# Side-chain swaps in a minibinder against a Micromonosporaceae SRPBCC protein

The starting design is a 76-residue minibinder modelled against an SRPBCC family protein from Micromonosporaceae. None of the binders here has been made or assayed, so all structures and effects on binding are predictions.

Target sequence: MLSSDSFSYTVQARCARAEAVALLSDLTRQGELHPLIVRVRQLPPRPGALASYAITDRLALGPLHFPVTYQADVLVANEDEVVTVARQQPATTVRNHTRLRDEPGGVVRIDVEITLSAPAPLFGYAFRQARAAHLGLASRLGATLEGHAD

Starting binder: DDDDDSDADSEVMTLEAYDDDDDKVVRIEIDFSNYGEDDLDDIRDDLKSKFEDSGFEPSDEAVGALFHLLFNIASQ

The binder's third helix lies between the target's strands and helices. Binder Leu69 and Ile73 face the strands, while Phe67 and Phe71 rest against target Tyr125. The binder's first strand pairs with the target backbone at His65, and its Ala8 and Ser10 form backbone hydrogen bonds with target Ala91. Each trial makes swaps in the current lead, initially this design, and is compared with it.

## Y18L + F71M

Y18L + F71M is predicted to be tolerated, and the lead is unchanged. Leu18, in the binder's first strand, keeps the backbone pairing with target His65 and the contact with Pro67. In the third helix, Met71 still meets target Tyr125 and Ala126 but loses Leu122. The smaller hydrophobic side chains seem to preserve enough of the fit.

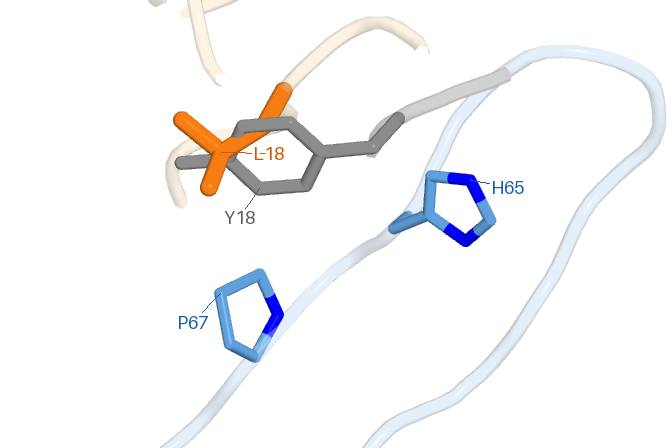
Y18L beside target His65 and Pro67, with the old side chain gray, the new one orange and target residues blue. Throughout, dashed lines are the polar contacts of just the one model drawn; the text counts only contacts that most of the models share.

## E37D + F56L

The predicted effect of E37D + F56L is neutral, so neither swap is kept. Binder loop residue 37 only grazes target Ala120 and Pro121 with either acid. Leu56 covers target Leu64 as phenylalanine did, suggesting that this contact can do without a ring.

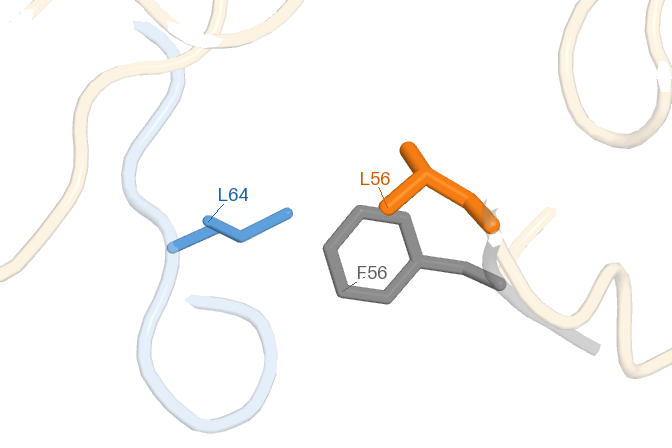
F56L next to target Leu64.

## L40I

L40I comes out level in the prediction and is not adopted. Both isomers, in the binder's second helix, lie against target Tyr125. Binder His68 loses its contacts with that tyrosine at no evident cost.

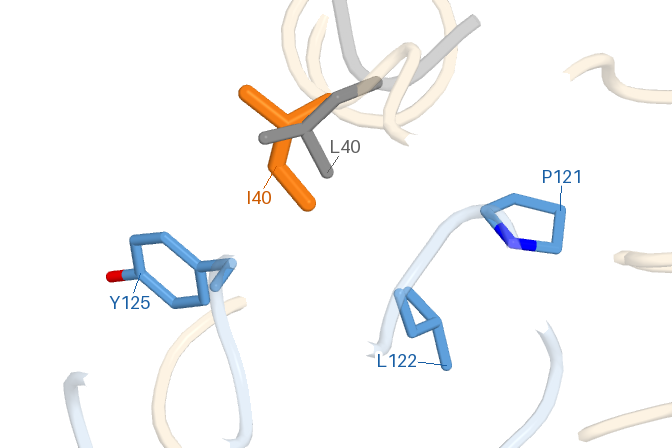
L40I with target Pro121, Leu122 and Tyr125.

## A17M + L69F

A17M + L69F leaves predicted binding about the same, and the lead stands. Binder Met17 adds target Leu61 to its contacts with Leu64 and Phe66. Binder Phe69 spreads beyond target Leu59 and Val68 to Leu36, Asp57, Arg58 and Phe66. Losses elsewhere, including binder Ile73 against target Val94, may offset the added surface.

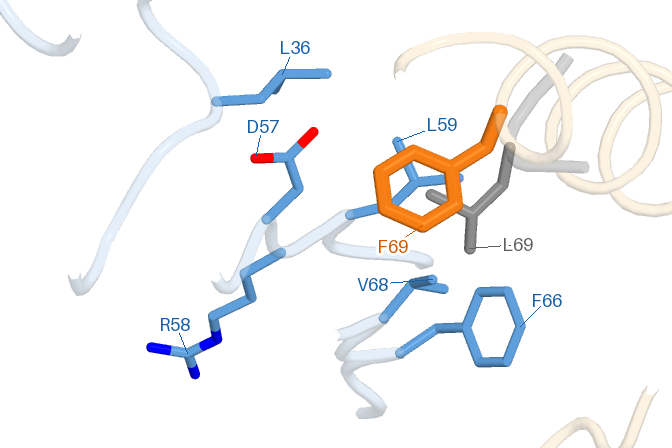
L69F among target Leu36, Asp57, Arg58, Leu59, Phe66 and Val68.

## F56Y + L70F

F56Y + L70F is predicted to boost binding greatly and becomes the current lead. Binder Tyr56 keeps the contact with target Leu64. In the third helix, Phe70 retains a backbone hydrogen bond to target Gln88 and now reaches Leu122. Nearby, binder Leu69 gains a backbone bond to Gln88, and Phe71 meets target Gln129. Better seating of the helix is a plausible explanation, although neither swap is tried alone.

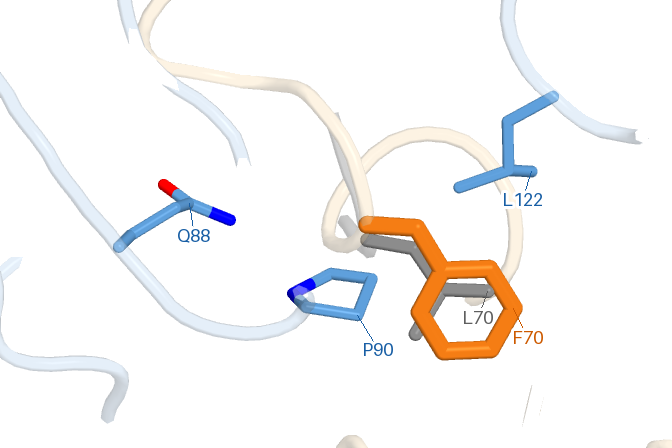
L70F with target Gln88, Pro90 and Leu122.

## I73T

I73T is predicted to be severely damaging and is discarded. The binder's isoleucine nestles among target Tyr70, Ala86, Arg87, Gln88, Thr92, Thr93 and Val94, whereas threonine reaches only Tyr70 and Gln88. The shorter, more polar side chain probably leaves this pocket underfilled.

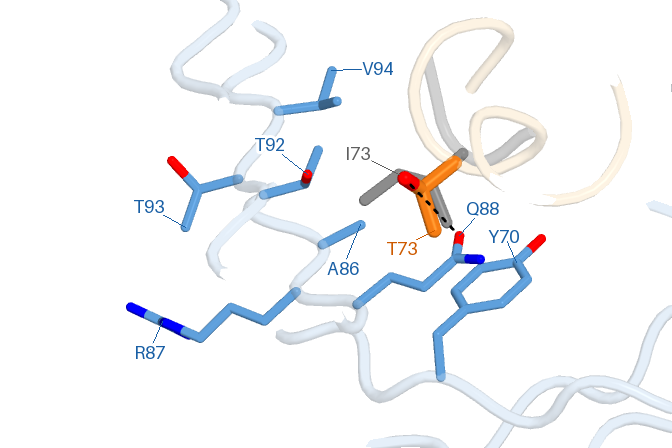
I73T amid target Tyr70, Ala86, Arg87, Gln88, Thr92, Thr93 and Val94.

## F32Y

F32Y comes out behind in the prediction, so phenylalanine stays. Either ring in this binder loop touches target Pro90, Pro119 and Leu122, but with tyrosine, binder Ala8 and Ser10 lose their backbone bonds to target Ala91. Accommodating a hydroxyl beside this nonpolar patch may displace that neighbouring loop.

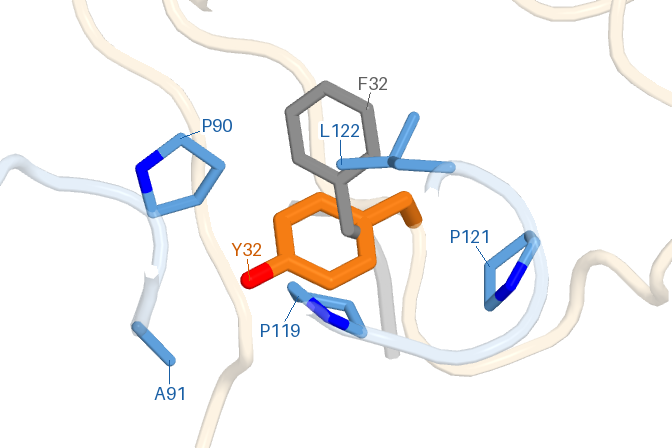
F32Y near target Pro90, Ala91, Pro119, Pro121 and Leu122.

## A8F + Q76R

The predicted effect of A8F + Q76R is positive, and both swaps enter the lead. Binder Phe8 keeps the backbone bond to target Ala91 and extends its packing from Arg87 to Gln71 and Gln88. At the binder's C-terminus, Arg76 still hydrogen-bonds to target Tyr70 and lies against His34, while adding a salt bridge to Asp57. The larger surface, the charge pairing or both could account for the gain.

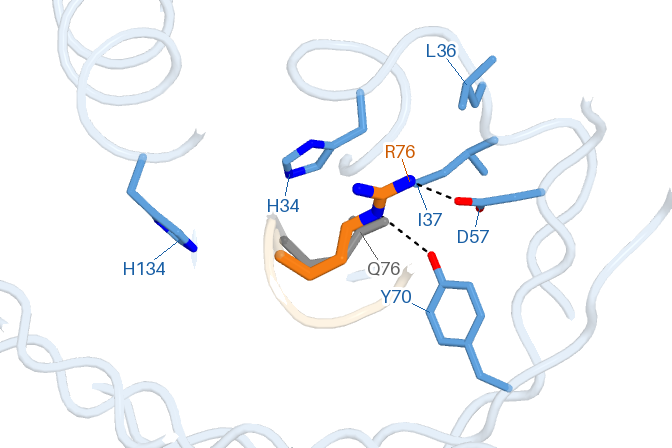
Q76R with target His34, Leu36, Ile37, Asp57, Tyr70 and His134.

## N72I

N72I is predicted to be advantageous and is carried forward. Asn72, in the binder's third helix, hydrogen-bonds to target Asp57. Isoleucine gives up that bond and leans on target Tyr70, keeping the backbone bond to Gln88. With binder Arg76 already pairing with Asp57, nonpolar contact with the ring may be worth more here.

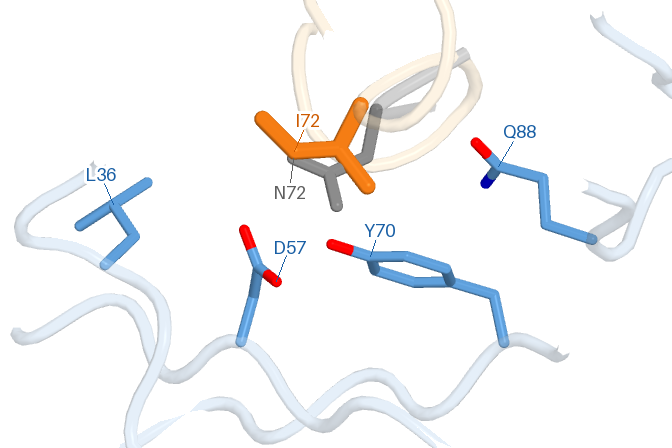
N72I beside target Leu36, Asp57, Tyr70 and Gln88.

## E16Q + R76Y

E16Q + R76Y is predicted to impair binding and is dropped. Binder strand residue 16 has little contact with the target in either form. Binder Tyr76 touches target His34 and Ile37 and hydrogen-bonds to Asp57, but the salt bridge and the bond to Tyr70 disappear. Their loss is the likelier cause, though the swaps are not separated.

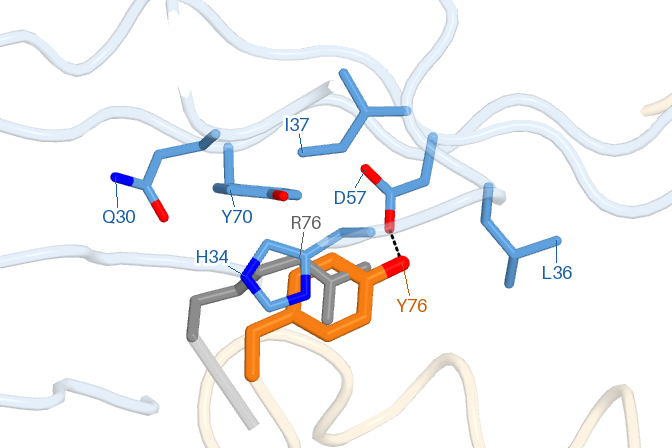
R76Y with target Gln30, His34, Leu36, Ile37, Asp57 and Tyr70.

## M13L + L40I

M13L + L40I comes out far behind in the prediction, leaving the lead in place. In the binder's first strand, Leu13 holds target Gln89 and Pro90 but no longer reaches Val68. Binder Ile40 touches target Leu122 as well as Tyr125. Since L40I alone was neutral in the starting design, suspicion falls on losing methionine's long, flexible side chain.

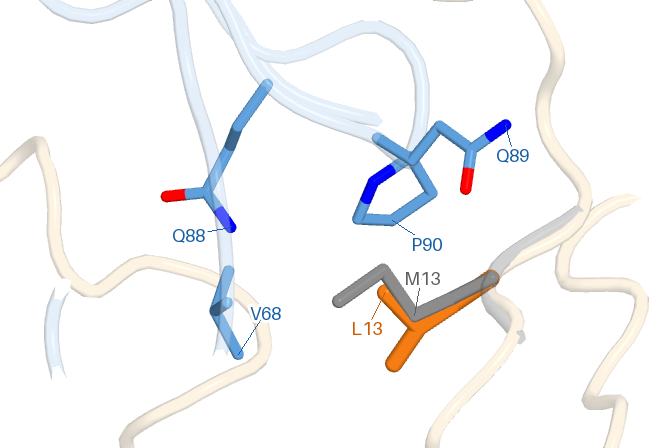
M13L near target Val68, Gln88, Gln89 and Pro90.

## E11D + Y18N

E11D + Y18N is predicted to diminish binding and is set aside. The shorter Asp11 in the binder's loop loses the hydrogen bond to the backbone of target Met1. Binder Asn18 loses both the pairing with target His65 and the packing against Pro67. Leucine preserved these, so a hydrophobic residue may help hold the strand in place, but either swap could contribute.

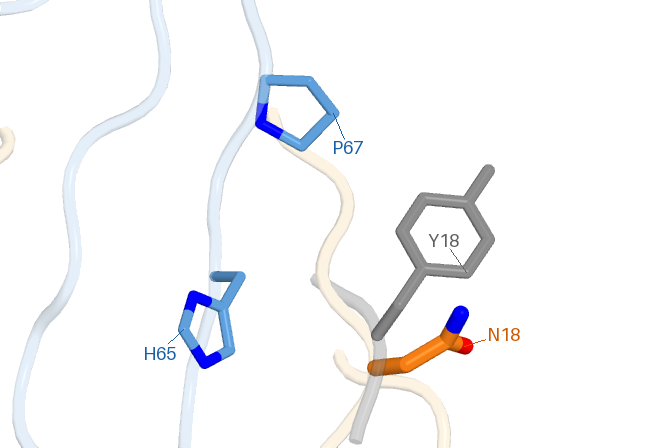
Y18N beside target His65 and Pro67.

## F32M + F71M

The predicted effect of F32M + F71M is negative, and both phenylalanines remain. Binder Met32 keeps target Pro90, Pro119 and Leu122, while Met71 keeps Tyr125 and Ala126 but loses Gln129. F71M was tolerated alongside Y18L, so the cost may depend on the newer interface or on removing both rings.

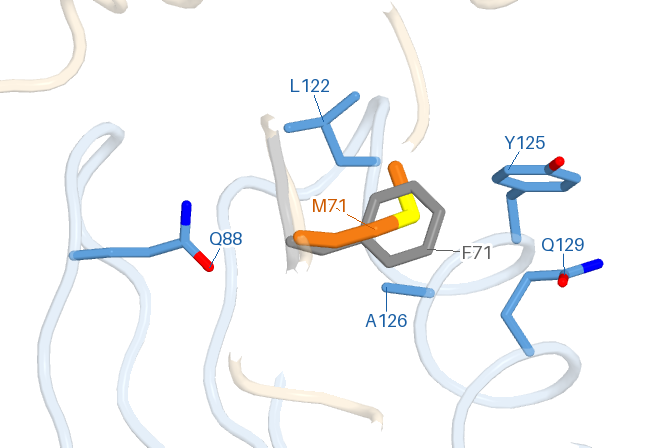
F71M with target Gln88, Leu122, Tyr125, Ala126 and Gln129.

## L40I + A74P

L40I + A74P is predicted to impair binding sharply and is rejected. Binder Ile40 again adds target Leu122. Binder Pro74 gains target Thr92, Val94 and Leu116 but loses alanine's backbone bond to His134. Proline lacks an amide hydrogen and constrains the backbone, so distortion of the third helix is a likely cause, given that L40I was neutral alone.

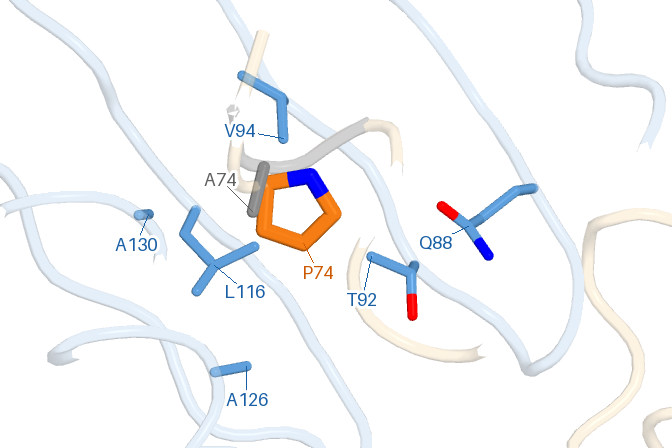
A74P among target Gln88, Thr92, Val94, Leu116, Ala126 and Ala130.

## F70L + R76L

F70L + R76L falls well behind in the prediction and is not retained. Binder Leu70 keeps its links to target Gln88 and Leu122, so the contacts reveal no clear cost there. Binder Leu76 touches target His34 and Tyr70 and gains a backbone bond to Asn96, but forfeits the Asp57 salt bridge and the hydrogen bond to Tyr70. Both the lost charge and the lost ring may matter.

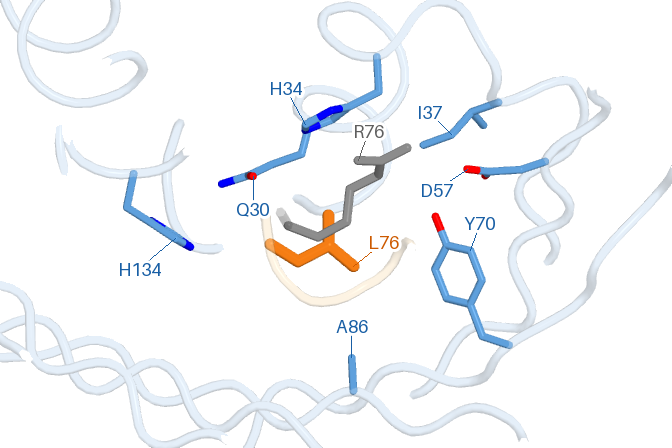
R76L with target Gln30, His34, Ile37, Asp57, Tyr70, Ala86 and His134.

## F32M + I72L

F32M + I72L is predicted to be tolerated, without displacing the lead. Binder Met32 again preserves the ring's contacts, and Leu72 keeps target Tyr70 while also touching Asp57. Both sites appear to accept another nonpolar side chain of similar size.

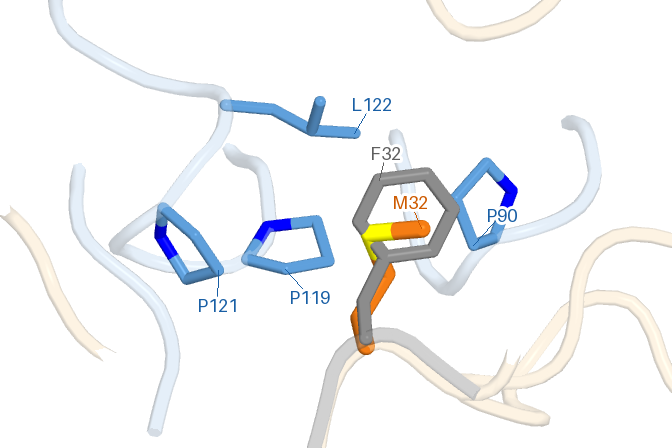
F32M against target Pro90, Pro119, Pro121 and Leu122.

## The final design

The best design carries A8F + F56Y + L70F + N72I + Q76R. It comes out far ahead of the start in the prediction, with a confidently modelled interface.

Final binder: DDDDDSDFDSEVMTLEAYDDDDDKVVRIEIDFSNYGEDDLDDIRDDLKSKFEDSGYEPSDEAVGALFHLFFIIASR

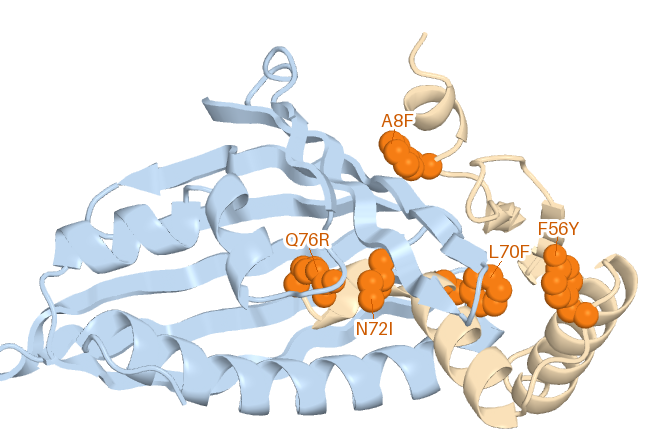
The final complex, with the target pale blue, the binder pale orange and side chains that differ from the start shown as orange spheres.

## What this target wants

The predictions favor a largely hydrophobic third helix on the binder. Ile73 fills the pocket between target Tyr70 and Val94, and position 72 does better with a nonpolar side chain against target Tyr70 than with asparagine. Binder Phe70 and Phe71 face the target helix running from Leu122 to Gln129, and terminal Arg76 pairs with target Asp57.

Outside that helix, the favored binder has Met13 reaching target Val68, tyrosine or leucine at 18 beside Pro67, and a nonpolar residue at 32 against Pro90 and Leu122. Phe8 and Tyr56 also belong to it, though each arrives with a partner swap, as do Phe70 and Arg76.

The clearest swaps to avoid are I73T and F32Y, each predicted to be damaging alone. Paired trials also argue against proline at 74, leucine at 13, asparagine at 18 and an uncharged residue at 76. Extra contact is not sufficient, as the broader footprint of A17M + L69F brings no predicted gain.